# Nanobody substitutions against ribonuclease VapC

The target, ribonuclease VapC: MAQSFFDTNVILYLLGEGPKADRAETLLAQGGVISVQVLNEALVNCRRKAKMSHEEAGEFLGAIRALCETRPLTEGTHDIGRALGTRYGFSVYDSMIVAAALEAGCETLWSEDMHDGLLVEGRLRIVNPFRPG

The starting nanobody, numbered sequentially along the chain: EVQLVESGGGLVQAGGSLRLSCAASGFTSIILKSGWYRQAPGKQRVVVASIALDGSTYYPDSVKGRFTISRDNAKNTVYLQMNSLKPEDTAVYYCAKRPLSSPFEYHWGQGTQVTVSS

Predicted complex (target, then binder):
Amino acid sequence: MAQSFFDTNVILYLLGEGPKADRAETLLAQGGVISVQVLNEALVNCRRKAKMSHEEAGEFLGAIRALCETRPLTEGTHDIGRALGTRYGFSVYDSMIVAAALEAGCETLWSEDMHDGLLVEGRLRIVNPFRPG
Amino acid sequence: EVQLVESGGGLVQAGGSLRLSCAASGFTSIILKSGWYRQAPGKQRVVVASIALDGSTYYPDSVKGRFTISRDNAKNTVYLQMNSLKPEDTAVYYCAKRPLSSPFEYHWGQGTQVTVSS
Repeated sequence: MAQSFFDTNVILYLLGEGPKADRAETLLAQGGVISVQVLNEALVNCRRKAKMSHEEAGEFLGAIRALCETRPLTEGTHDIGRALGTRYGFSVYDSMIVAAALEAGCETLWSEDMHDGLLVEGRLRIVNPFRPG
Repeated sequence: EVQLVESGGGLVQAGGSLRLSCAASGFTSIILKSGWYRQAPGKQRVVVASIALDGSTYYPDSVKGRFTISRDNAKNTVYLQMNSLKPEDTAVYYCAKRPLSSPFEYHWGQGTQVTVSS
């Protein structure tokens, strides 16, 4: 089965209600790949926006790590991400997520906030899972 | 052992109100979602209210504006305030919770009967 990579907001929709939360649940139930950058961004949002305690945030991220394969960030990831940022205009954190998805050999990166439909390096398609249709 | 115990059901006249409570025990992880479902005789169990970890809520149109879900995390308790009750609301009402440790599986209570007389 082709591997999919999850951007941070897809993970965070598990904390709420609504059609996007339902869609995120469906996708995450199938498993996939994330990077340490996704965990770090999720931690910031758990603490700041959701007002979760350190213990609650750790428990949530532990559950995400149980559902997903987590890839490390290396100097190689960083170098690829910087090049992607230059070539495609991604923000720094987005470029590192895209780099990790490429390194993991994923065919799909599920992301709401990046350019829906963009094919990165001929191999990784960025797809917004929350579009109608 | 996880247990969910509903209370507050009973017989009420149309137009009346009831407040259901669901006390939870035995959960060892945080609760991702809590909800109230109902099942009328011969029908499938359907959601009537839910509340997620971030506080966001969902209600189907049939009860929106009449039912309100709330929670008291210190007591591990979730509530359903039911106003303007109709005979169509007659059902067994179930509490359901999804813990983070099994985030795609509901745990269910035994149910409490609500009967709305015309």

None of these binders was made or tested; all structures and binding outcomes are computed predictions.

## Round 1: L100→V

True or false: the L100→V variant is predicted to bind less tightly than the starting nanobody.

Result: False; it is predicted to bind more tightly. In CDR3, leucine rests against target E59, F60 and A63, while the shorter valine keeps only E59. The contacts alone do not explain the gain. This variant becomes the baseline, the best design so far.

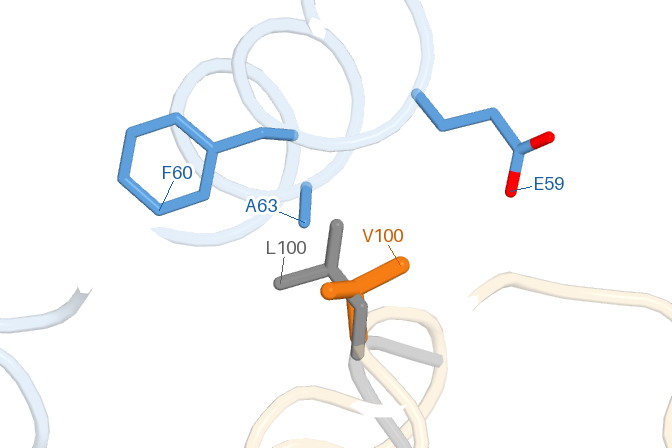
L100→V beside target E59, F60 and A63, with the old side chain gray, the new one orange and target residues blue. Each close-up shows one of several predicted models, with close polar atoms joined by dashes; the description keeps to bonds found in a majority of the models.

## Round 2: V100→N

Is V100→N neutral for binding?

Result: No, it is predicted to be strongly detrimental. Asparagine touches target F60 and hydrogen-bonds to E59 and the E56 backbone. However, binder I30 loses target E59, and binder K33 swaps its salt bridge to target E17 for one to D22. The new bonds may not repay the cost of taking an amide out of water. V100 stays.

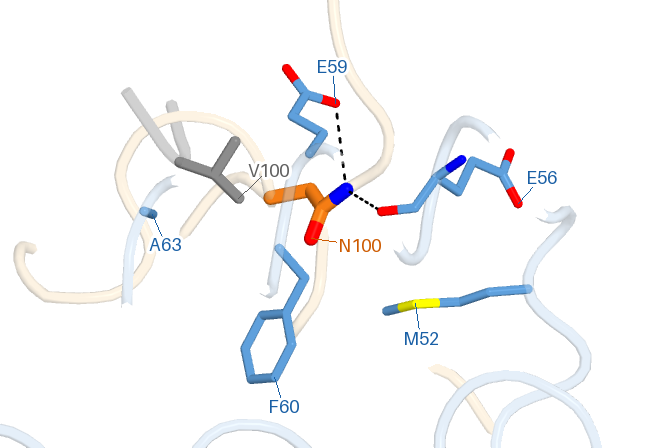
V100→N beside target E56, E59 and F60.

## Round 3: L32→Y/T57→V

Which binds more tightly, the L32→Y/T57→V variant or the baseline?

Result: The baseline, by a wide predicted margin. Binder L32 in CDR1 grazes target L14 and F60, and binder T57 in CDR2 grazes target E17. Neither replacement holds a contact, and binder K33 and L53 lose target E17 and M52 respectively. Tyrosine may be too bulky, though this round cannot separate the substitutions.

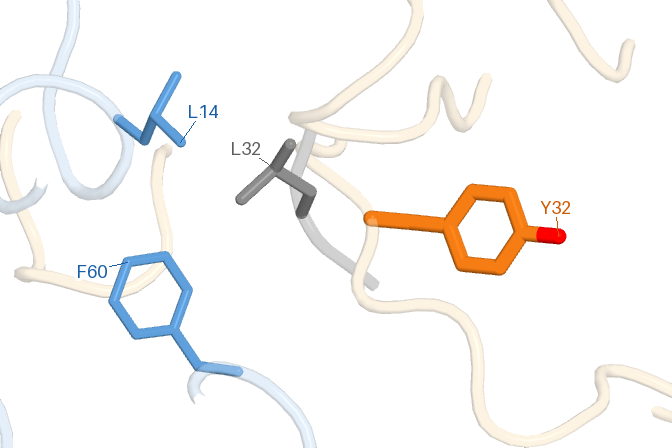
L32→Y beside target L14 and F60.

## Round 4: V100→K

If the binder carried V100→K, would binding get stronger?

Result: No, it is expected to weaken greatly. Valine lies against target E59, but the lysine variant cannot be placed reliably, so its contacts are unknown. A charge may be unwelcome so near the target's hydrophobic F60, despite the acidic neighbor. The baseline stands.

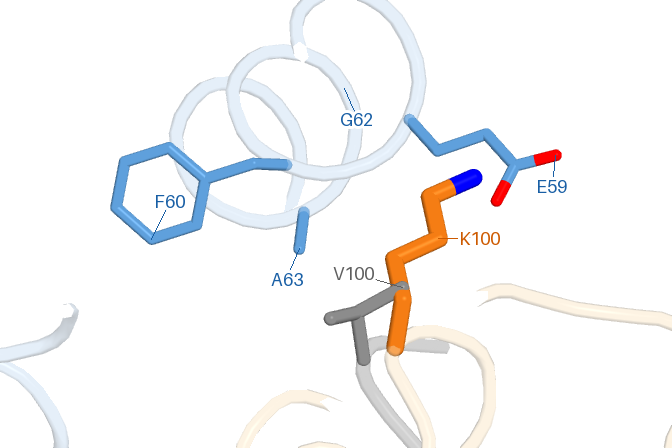
V100→K with target E59, F60 and A63.

## Round 5: L32→W

True or false: the L32→W variant is predicted to bind less tightly than the baseline.

Result: True, and by a lot. Tryptophan loses leucine's light contact with target L14 and F60. Binder residues 29 to 31 gain contacts, but the salt bridge from binder K33 to target E17 disappears, as do hydrogen bonds to the target's L15 and E17 backbone. The large ring probably shifts how the binder sits. L32 stays.

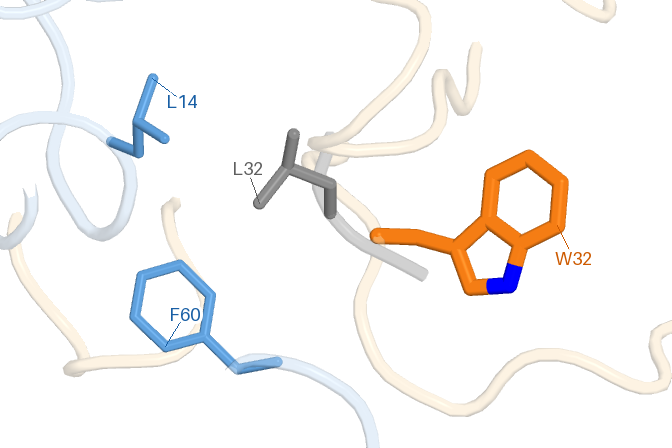
L32→W beside target L14 and F60.

## Round 6: I30→S/L32→A/A52→G

Is I30→S/L32→A/A52→G a neutral change?

Result: No, predicted binding suffers badly. Serine hydrogen-bonds to target E56 but lacks isoleucine's contacts with E59. Alanine only brushes target L15, and glycine gives up the packing of binder A52 against target G16 and E17. The salt bridge to E17 also goes. Shrinking all three side chains plausibly loosens the fit, and none of these substitutions is kept.

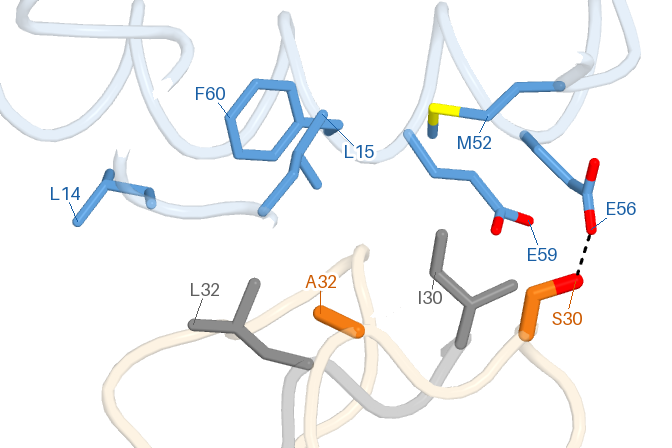
I30→S/L32→A beside target L14, L15, E56 and E59.

## Round 7: S56→D

Compare the S56→D variant with the baseline: which binds more tightly?

Result: The baseline is predicted to. Serine in CDR2 hydrogen-bonds to the backbone of target E17, whereas aspartate merely rests against G16 and E17. Binder L53 also loses its backbone bond to target L15. Trading a hydroxyl for a negative charge beside a glutamate is the likely problem.

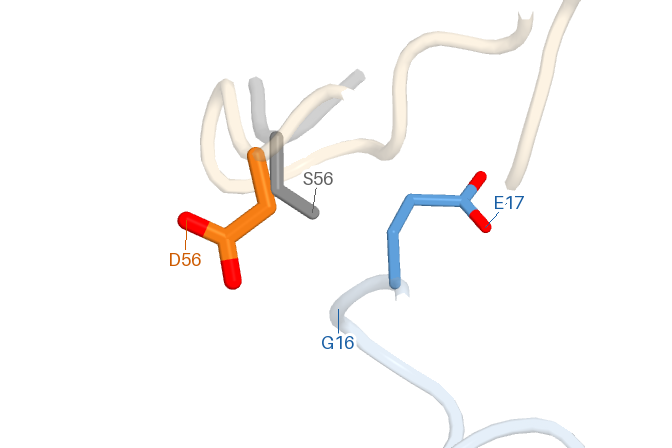
S56→D beside target G16 and E17.

## Round 8: L53→Y/P103→I

Would L53→Y/P103→I strengthen binding?

Result: Yes, predicted binding gets stronger. Tyrosine in CDR2 preserves leucine's backbone bond to target L15 and its packing with L15 and M52. In CDR3, isoleucine settles against target L67, which proline only skims. Binder V100 gains target F60, while binder I30 loses its packing with target E59. Better hydrophobic coverage may help, but this round cannot assign the credit. Both substitutions enter the baseline.

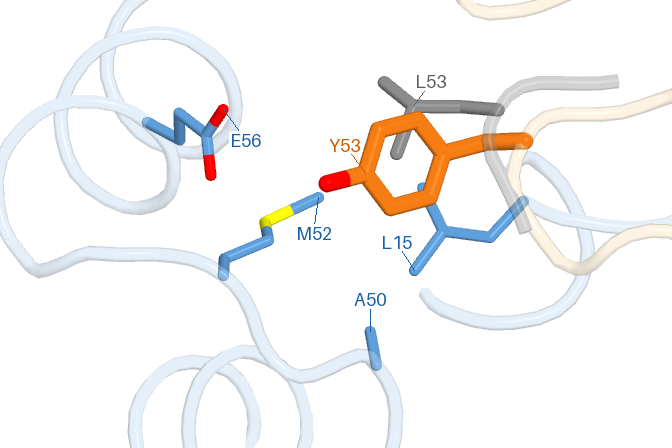
L53→Y beside target L15, M52 and E56.

## Round 9: I30→Y/T57→L

True or false: the I30→Y/T57→L variant binds less tightly than the baseline.

Result: False; computed binding is roughly equal. Tyrosine lies along target E56 and E59, bonding to the E56 backbone in place of the old bond to E59. Leucine, like threonine, hardly reaches target E17. Binder K33 and A52 lose their E17 contacts, perhaps offsetting the gains. The baseline is unchanged.

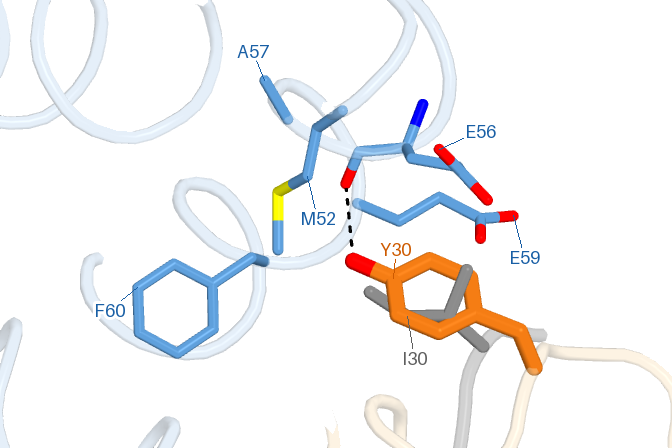
I30→Y beside target E56, E59 and F60.

## Round 10: S50→K/I51→Y/F104→G

Is S50→K/I51→Y/F104→G neutral for binding?

Result: No, it is predicted to be very harmful. Lysine turns serine's hydrogen bond with target E17 into a salt bridge, and tyrosine loses isoleucine's faint contact there. In CDR3, phenylalanine covers target E25, L28, A29 and L67, while glycine scarcely reaches A29. Losing the ring is a plausible cause, though it is not tested alone. All three are dropped.

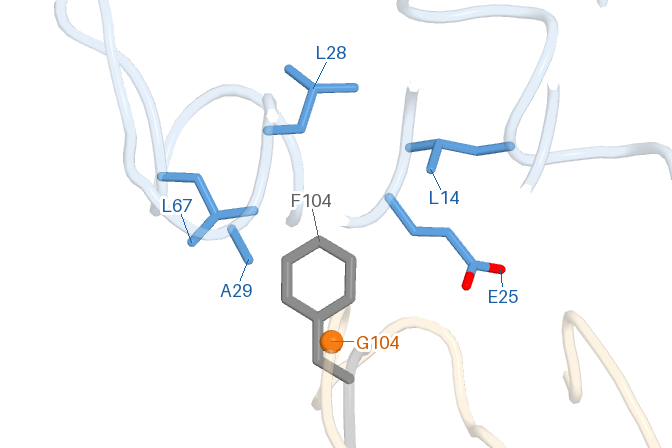
F104→G beside target E25, L28, A29 and L67.

## Round 11: V100→F

Which holds the target more tightly, the V100→F variant or the baseline?

Result: Neither; the predictions look equivalent. Phenylalanine keeps valine's contacts with target E59 and F60 and adds L15 and M52, but binder I103 loses target L67. The site seems to accept a larger hydrophobic group without rewarding it. V100 stays.

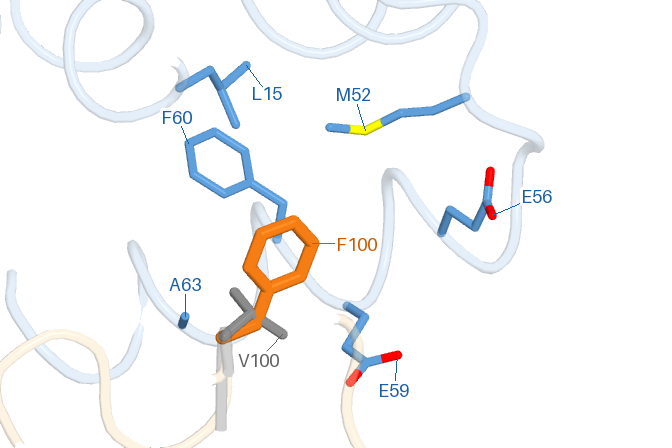
V100→F beside target L15, M52, E59 and F60.

## Round 12: D54→Q/T57→E/I103→M

If the binder carried D54→Q/T57→E/I103→M, would binding get stronger?

Result: No, it is predicted to weaken. Glutamine keeps aspartate's hold on target L15 and adds A50, while methionine extends beyond target L67 to F60, A63 and I64. Yet binder Y53 loses both its backbone bond and its packing with target L15. Binder position 57 still only grazes target E17, but its new charge may be repelled. The baseline stands.

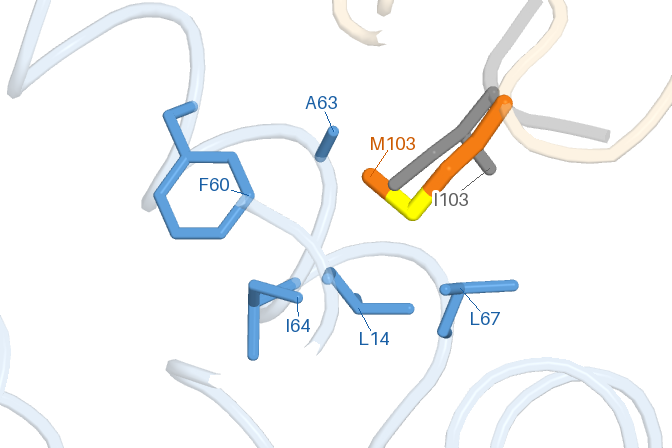
I103→M beside target F60, A63, I64 and L67.

## Round 13: S29→T/S56→P/I103→T

True or false: the S29→T/S56→P/I103→T variant binds less tightly than the baseline.

Result: True; predicted binding is much weaker. Binder position 29 remains peripheral, but proline removes serine's bond to the target E17 backbone, and threonine at 103 loses target L67. Binder I30 also leaves target E56 and E59. Disturbing all three loops probably compounds the damage, and nothing is carried forward.

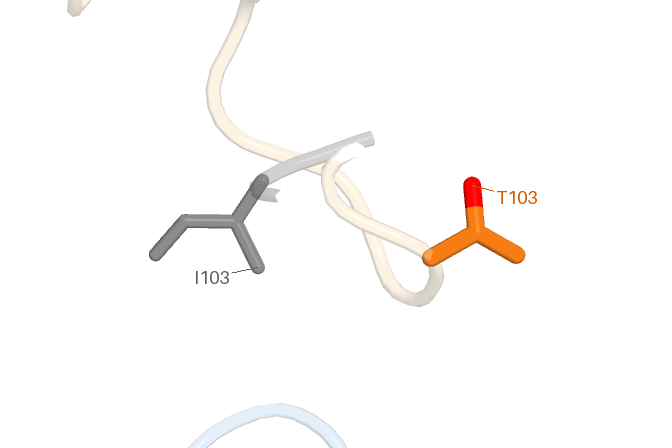
I103→T, with the old binder laid onto the new pose and no target residue close enough to draw.

## Round 14: I103→P

Is I103→P neutral for binding?

Result: Yes, it is predicted to be neutral. Proline now sits against target L67, as isoleucine does. Because this undoes half of round 8 at no evident cost, L53→Y probably supplies that round's gain. The baseline retains I103.

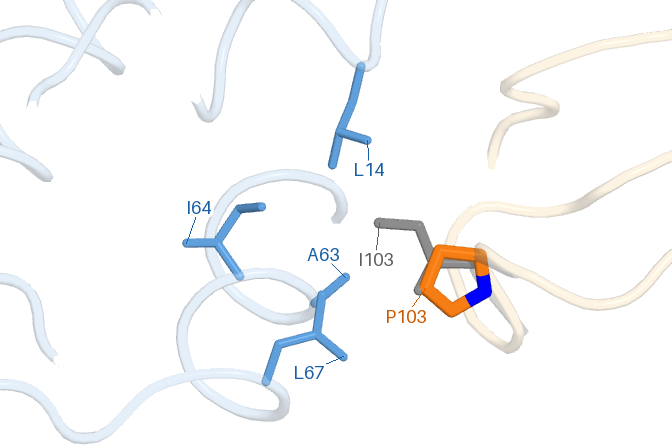
I103→P beside target A63, I64 and L67.

## Round 15: R98→G

Compare the R98→G variant with the baseline: which binds more tightly?

Result: The baseline, according to the prediction. Arginine in CDR3 forms a salt bridge with E25 on a target helix, and glycine makes no lasting contact. No other contact changes, so the charge pair appears to matter, although glycine may also loosen the loop.

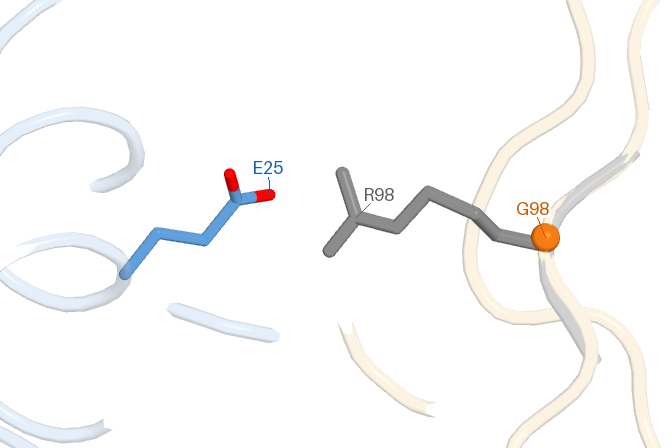
R98→G beside target E25.

## Round 16: I30→G/S50→R/V100→L

Would I30→G/S50→R/V100→L strengthen binding?

Result: Yes, binding is expected to get stronger. Glycine loses isoleucine's packing with target E56 but keeps the backbone bond to E59. Arginine replaces serine's hydrogen bond to target E17 with salt bridges to E17 and D22. Leucine retains target F60 and exchanges E59 for M52 and E56. Positive charge should suit the acidic patch, but no substitution is isolated here. All three join the baseline.

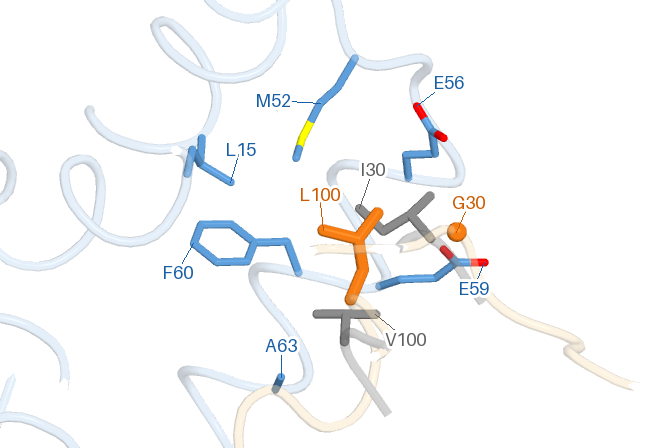
V100→L/I30→G beside target M52, E56, E59 and F60.

## Round 17: Y58→K

True or false: the Y58→K variant binds less tightly than the baseline.

Result: False; predicted binding is about the same. Both side chains lie against target E17, and lysine adds a salt bridge to D22. Binder R50 already pairs with that aspartate, which may leave little to gain. Y58 stays.

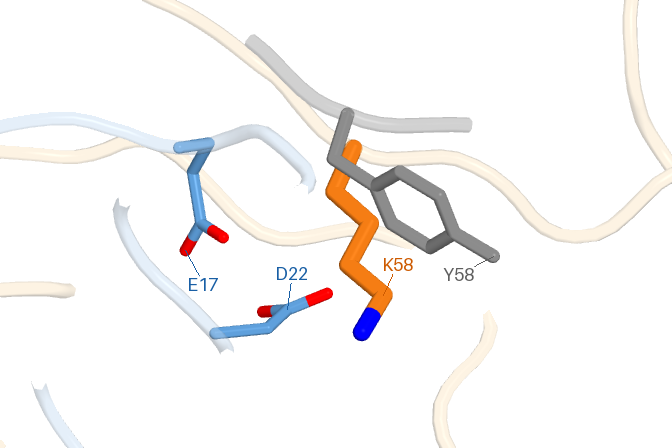
Y58→K beside target E17 and D22.

## What this target wants from a binder

The best design is the round 16 variant, which differs from the start by I30→G/S50→R/L53→Y/P103→I. It is predicted to bind far better than the start, and its interface is modelled with confidence.

Its sequence: EVQLVESGGGLVQAGGSLRLSCAASGFTSGILKSGWYRQAPGKQRVVVARIAYDGSTYYPDSVKGRFTISRDNAKNTVYLQMNSLKPEDTAVYYCAKRPLSSIFEYHWGQGTQVTVSS

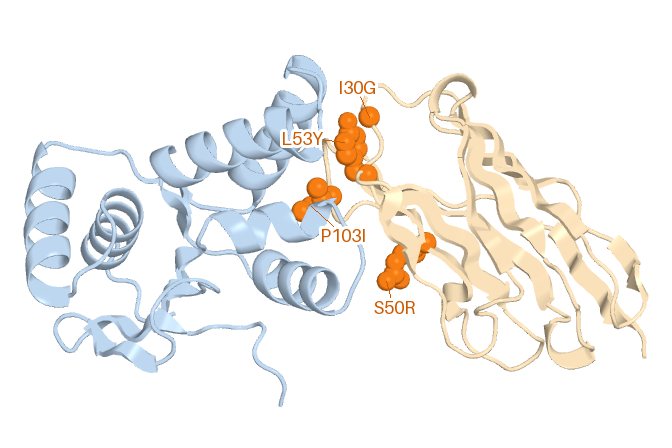
The whole final complex, with the target pale blue, the binder pale orange and side chains that differ from the start as orange spheres.

The predictions favor positive side chains facing the target's acidic E17, D22 and E25, supplied here by binder K33, R50 and R98. Of these, only R98 is tested alone. They also favor a close fit to the target backbone, with binder Y53 and D54 bonding to target L15, and a small hydroxyl side chain at binder position 56 bonding to target E17.

Along the target's helices, the predictions favor hydrophobic cover: tyrosine at binder position 53 against target M52, a nonpolar residue at 100 near target F60, and probably an aromatic ring at 104 over target L28, A29 and L67. Binder position 103 accepts isoleucine or proline, and position 30 can make its hydrogen bond without a side chain.

The predictions argue against large rings at binder position 32, asparagine or lysine at 100, an acid at 56 and loss of the arginine at 98. They give little reward for extra contacts that displace existing ones.